The target was the phosphopantetheine-binding protein from Streptomyces lincolnensis, possibly a single domain of it.

Target sequence: MDREFVEVVSSHLPFLNGRTLTASSSLRELGLDSMRSIDLLFALEDTFGASLPDEDLNDATFATAGSLWQALNAARTAAGAAGTAETAGSGT

Starting nanobody, numbered sequentially along the chain: DVQLQESGGGLVQAGGSLRLSCAASGSLFAFLQVGWWRQAPGKEREFVARITVRGRIYLADSVKGRFTISIDSAENTLALQMNRLKPEDTAVYYCFAEGVMEYWGQGTQVTVSS

Every structure, gain, loss and neutral effect described here was a computational estimate, not a measurement.

## Variant 1: A30R+G99S+V100L

Binder A30 in CDR1 rested against target M35. In CDR3, G99 grazed target S34, N58 and D59, while V100 lay against target R28, L32 and D33. Judged against the starting design, the swaps conferred greatly diminished predicted binding. No reliable pose emerged. Each added bulk, so crowding was plausible, but none could be blamed individually.

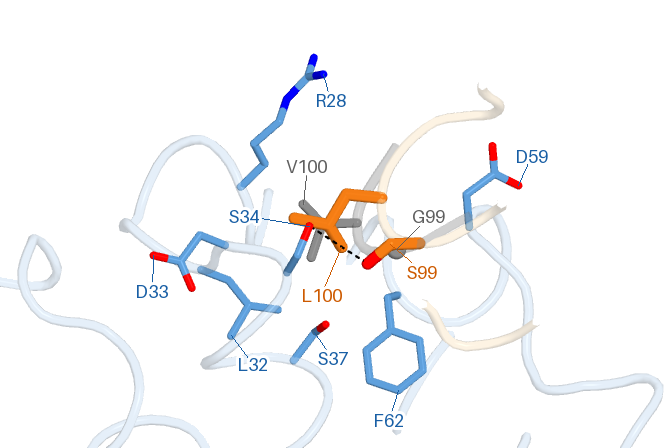
V100L and G99S near target R28, D33, S34 and D59, with old side chains gray, new ones orange and target residues blue. Dashes in these pictures mark polar contacts in a single prediction; the discussion ignores those that don't recur across predictions.

## Variant 2: G99K

Binder G99, at the fringe of target S34, N58 and D59, became lysine. For this binder, the swap was predicted to hinder binding severely. The complex could not be modelled with confidence. Although a positive charge might have suited D59, the loop probably needed glycine's small size or backbone freedom.

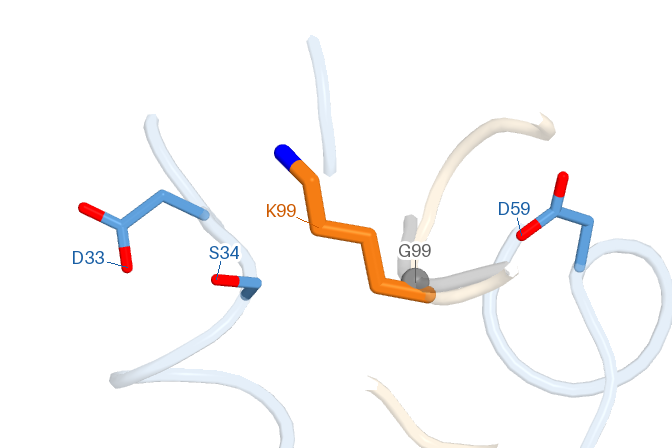
G99K with target D33, S34 and D59.

## Variant 3: G99D

The same binder glycine, again lightly contacting target S34, N58 and D59, became aspartate. This variant was predicted to leave the binder far less able to bind. Its placement was also uncertain. With both charges faring badly, the loss of glycine itself seemed the likelier cause.

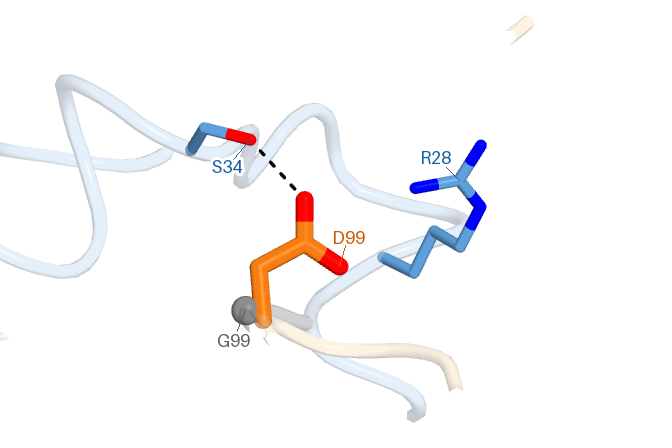
G99D with target R28 and S34.

## Variant 4: L32Y

Binder L32 in CDR1 sat in a largely hydrophobic patch formed by target I38, L57, N58 and F62. Introduced into the incumbent, still the starting design, L32Y produced a large loss in predicted binding. There was no dependable pose to inspect. Either the ring's bulk or the cost of burying its hydroxyl could have been responsible.

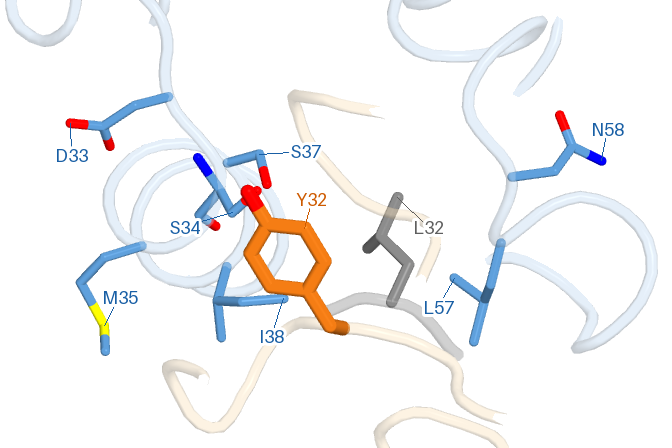
L32Y laid onto the earlier design's pose, with target S37, I38, L57 and N58.

## Variant 5: F31D

Binder F31 in CDR1 leaned on target S34. Under F31D, predicted binding was much worse. The model did not settle on an arrangement. Aspartate may have removed useful nonpolar surface or unsettled the loop, though the modest original contact hardly explained so large a drop.

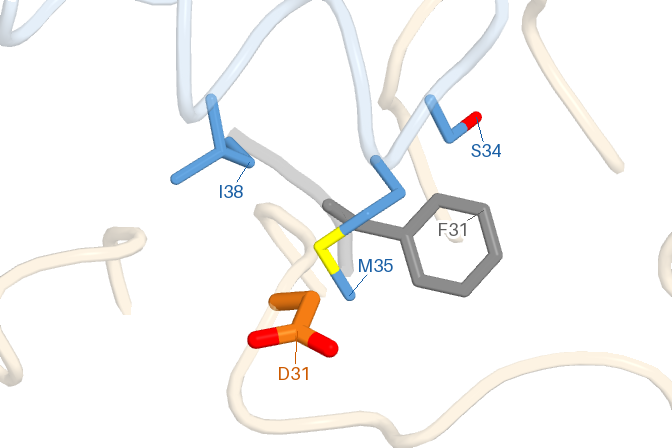
F31D laid onto the earlier design's pose, with target S34, M35 and I38.

## Variant 6: Y58F

Binder Y58 in CDR2 lay against target D54 and hydrogen-bonded to it. Judged against the incumbent, Y58F conferred sharply diminished predicted binding. No trustworthy pose remained. Since only the hydroxyl had been removed, its bond to D54 was probably an important anchor.

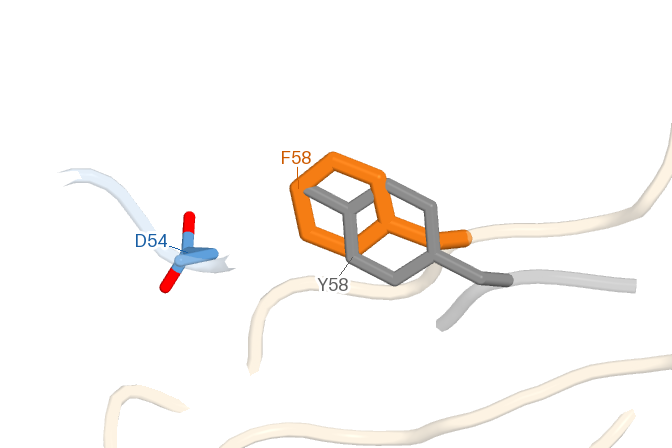
Y58F with target D54.

## Variant 7: E102K

Binder E102 in CDR3 sat close to target D59, placing like charges together. For this binder, E102K was predicted to help binding, and the variant became the incumbent. The lysine lay against D59 and formed a salt bridge with it. Turning repulsion into attraction was the likely source of the gain.

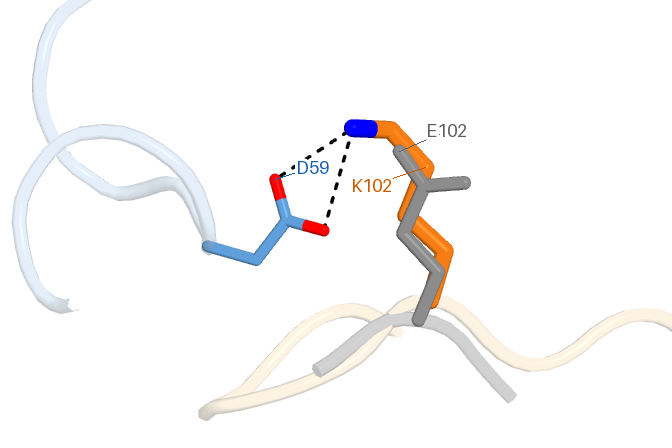
E102K with target D59.

## Variant 8: R54Q+E98R+G99D

Binder R54 in CDR2 made salt bridges to target E45 and D54 and a hydrogen bond to the target L52 backbone. Binder E98 in CDR3 touched target N58 and D59, bonding to the latter's backbone despite their like charges, and G99 skimmed target S34, N58 and D59. The variant was predicted to leave the binder much less able to bind. It yielded no credible pose. Neutral glutamine could not replace the salt bridges, but G99D had been damaging alone, so the other swaps could not be assessed.

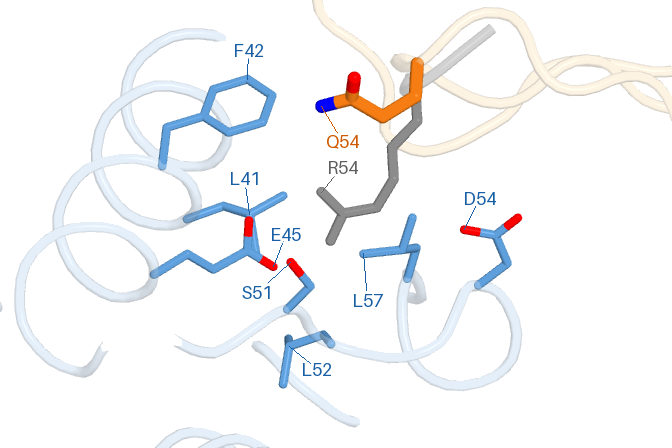
R54Q laid onto the earlier design's pose, with target E45, S51, L52 and D54.

## Variant 9: L32F

Binder L32 still occupied the patch of target I38, L57, N58 and F62. Introduced into the incumbent, L32F produced a gain in predicted binding and was carried forward alongside E102K. The ring kept those contacts and reached target S37 and L41 too.

Fuller hydrophobic packing apparently outweighed the losses elsewhere: binder Q33's hydrogen bond to the target L57 backbone, and binder E98's packing and K102's salt bridge with target D59. The result also pointed to the hydroxyl, more than ring size, as tyrosine's problem.

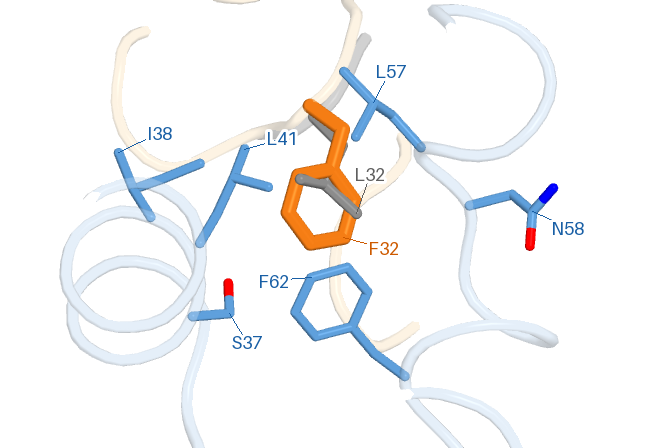
L32F with target S37, I38, L41, L57, N58 and F62.

## Variant 10: F32L+E98I+G99A

Binder F32 filled the patch around target I38, L41 and F62. Binder E98 touched target N58, and both E98 and G99 now hydrogen-bonded to the target D59 backbone. Under these swaps, predicted binding was worse, and the incumbent stayed.

Leucine gave up target S37 and L41. Binder I98 rested on target N58 and D59, and A99 on target S34, neither keeping its backbone bond. Other contacts returned, including binder Q33's bond to target L57, but apparently did not compensate. Reversing the favorable L32F swap probably contributed.

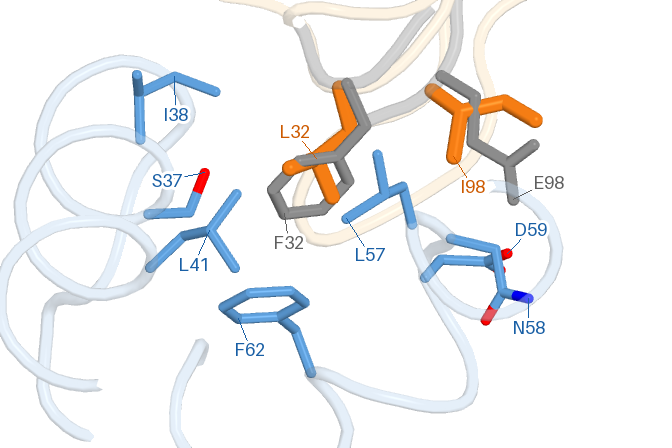
F32L and E98I with target S37, I38, L41, N58, D59 and F62.

## Variant 11: F29Y

Binder F29 in CDR1 only brushed target I38. Judged against the incumbent, F29Y conferred essentially no change in predicted binding and was not kept. Tyrosine made the same marginal contact, so its hydroxyl presumably had little to gain or disturb.

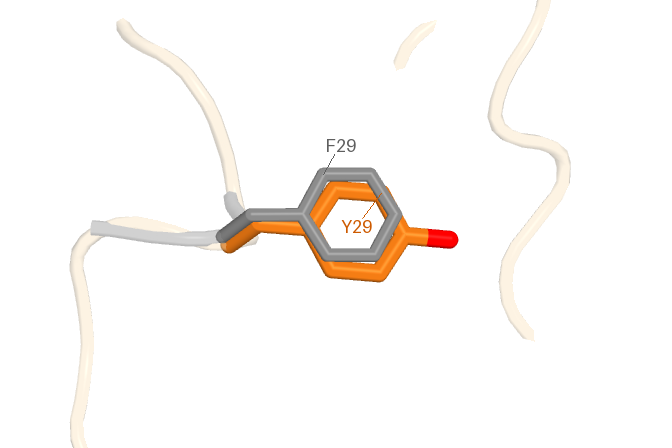
F29Y, with no target residue close enough to be drawn.

## Variant 12: R56H+E98S+G99N

Binder R56 in CDR2 formed a salt bridge with target D54. Binder E98 touched target N58 and, like G99, bonded to the target D59 backbone. For this binder, the combination was predicted to hinder binding greatly. Its position on the target was unresolved. Shorter, mostly neutral histidine was unlikely to preserve the bridge, although losing G99 could also have explained the result.

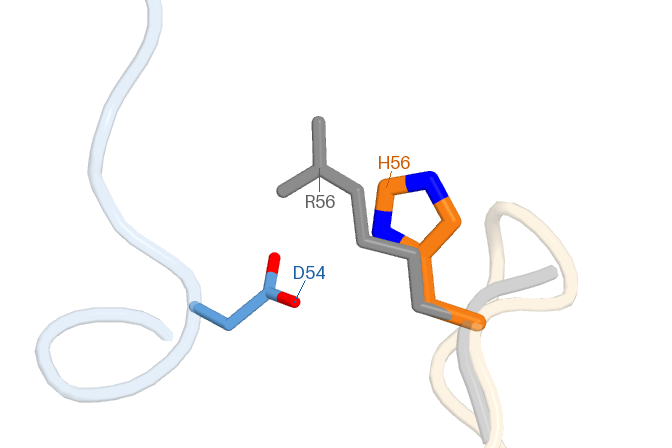
R56H laid onto the earlier design's pose, with target D54.

## Variant 13: S27T+F29H+G99D

In CDR1, binder S27 and F29 had glancing contacts with target M35 and I38, respectively, while binder G99 held its backbone bond to target D59. The variant was predicted to leave the binder far less able to bind.

Neither T27 nor H29 engaged the target consistently. Binder D99 traded the D59 bond for packing and a hydrogen bond with target S34. Binder V100 gained target R28 but lost D33, and K102 regained its salt bridge to target D59. These contacts did not explain the size of the drop, but the earlier results made G99D the leading suspect.

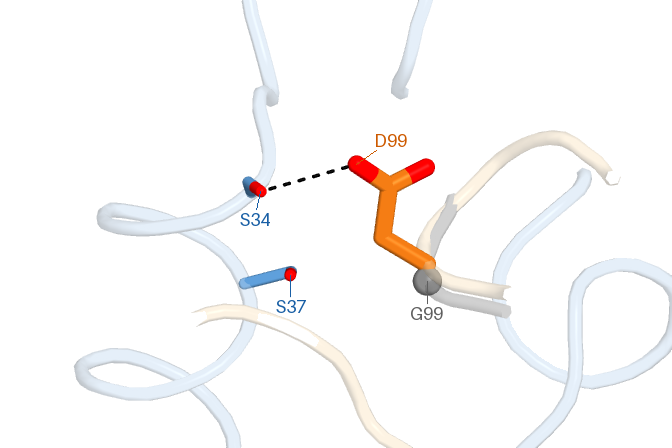
G99D with target S34 and S37.

## Variant 14: E98H

Binder E98 touched target N58 and bonded to the target D59 backbone, close to that residue's negative charge. Introduced into the incumbent, E98H produced no net change in predicted binding and was not adopted.

Histidine made no lasting target contact. Binder K102 recovered its bridge to target D59, V100 exchanged target L32 for F62, and F32 lost target S37. Relief of charge repulsion may have balanced the lost contacts, suggesting that glutamate was dispensable here.

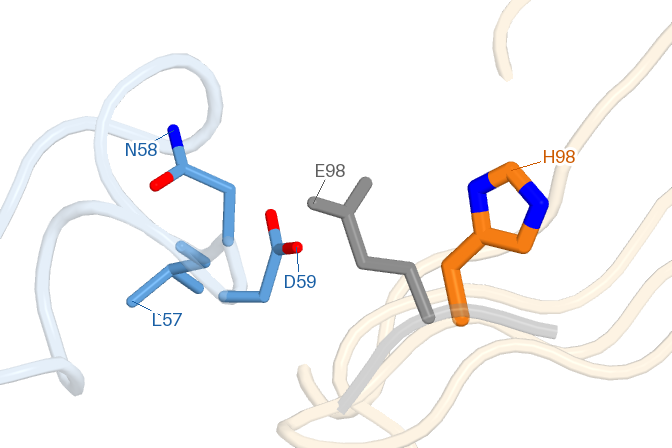
E98H with target L57, N58 and D59.

## Variant 15: A30R+F32Y+E98T

Binder A30 lay against target S34 and M35, F32 filled the hydrophobic patch, and E98 met target N58 and D59. Under these swaps, predicted binding was far worse. No convincing complex was obtained. Tyrosine at binder position 32 had already been harmful alone, making its hydroxyl a likely culprit. Arginine might also have crowded position 30, but it was never tested separately.

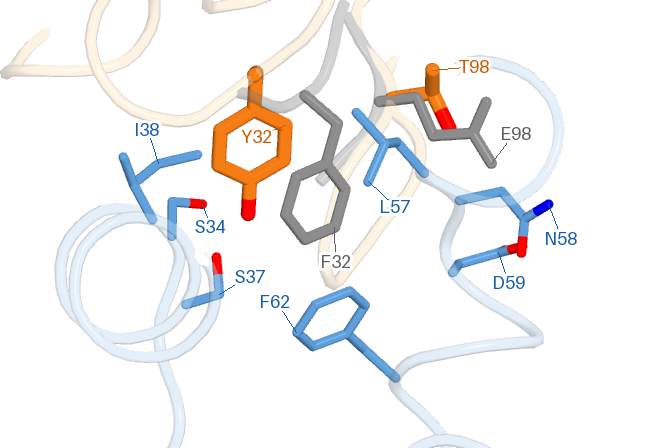
F32Y and E98T laid onto the earlier design's pose, with target I38, L57, N58, D59 and F62.

## Variant 16: F29Y+F32L+V53E

Binder F29 grazed target I38, while F32 and the CDR2 residue V53 both pressed against it. Judged against the incumbent, the swaps conferred greatly diminished predicted binding. The pose could not be established. F29Y had been neutral and leucine at position 32 had supported a pose before, so suspicion fell on V53E, which introduced a charge beside a hydrophobic surface.

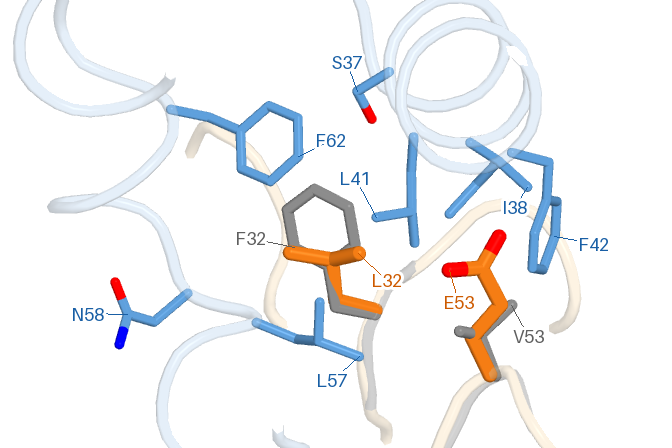
F32L and V53E laid onto the earlier design's pose, with target I38, L41, F42 and F62.

## Variant 17: A30S+E98D+M101E

Binder A30 touched target S34 and M35, E98 met target N58 and D59, and M101 in CDR3 rested on target R28. For this binder, the combination was predicted to help binding, and it became the incumbent.

Binder S30 kept alanine's contacts, D98 had no persistent ones, and E101 formed a salt bridge with target R28. Binder V100 gained a backbone hydrogen bond to R28 and packing with target R28 and F62, while losing target L32. Binder K102 no longer packed against target D59. The new charge pair was a plausible source of the gain, but no swap was isolated.

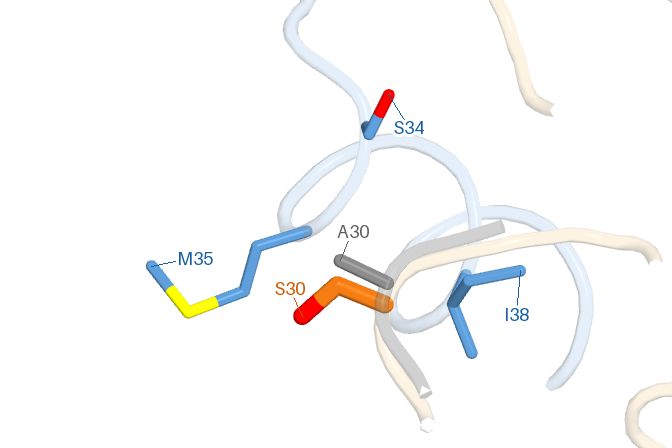
A30S with target S34, M35 and I38.

## The design and its target

The best design carried A30S+L32F+E98D+M101E+E102K. Its predicted binding was far better than the starting design's, and its interface was modelled confidently.

Final sequence: DVQLQESGGGLVQAGGSLRLSCAASGSLFSFFQVGWWRQAPGKEREFVARITVRGRIYLADSVKGRFTISIDSAENTLALQMNRLKPEDTAVYYCFADGVEKYWGQGTQVTVSS

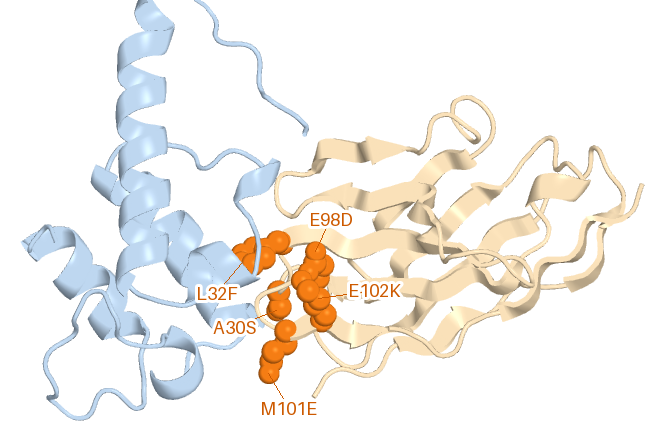
The final complex, with the target pale blue, the binder pale orange and side chains that differ from the start as orange spheres.

The predictions favored a hydrophobic center flanked by complementary charges. Binder F32 covered target S37, I38, L57, N58 and F62, supported by binder V53 against target I38 and F42, and binder V100 against target R28, D33, S34, S37 and F62. Binder F31 and a small residue at position 30 covered the edge at target S34 and M35.

On one flank, binder R54 paired with target E45 and D54 and hydrogen-bonded to S51 and the L52 backbone, while binder R56 and the Y58 hydroxyl also engaged target D54. In CDR3, lysine at 102 paired with target D59 and glutamate at 101 with target R28. Evidence from single swaps supported F31, F32, Y58, G99 and K102, whereas the other preferences rested on contacts and combined swaps. Binder positions 29 and 98 showed some tolerance.

Above all, the predictions favored keeping binder G99, since every variant that replaced it lost ground. They also argued against tyrosine at 32, aspartate at 31, removal of the Y58 hydroxyl and glutamate at 102, and more tentatively against arginine at 30, a charge at 53 or giving up either CDR2 arginine that met target D54.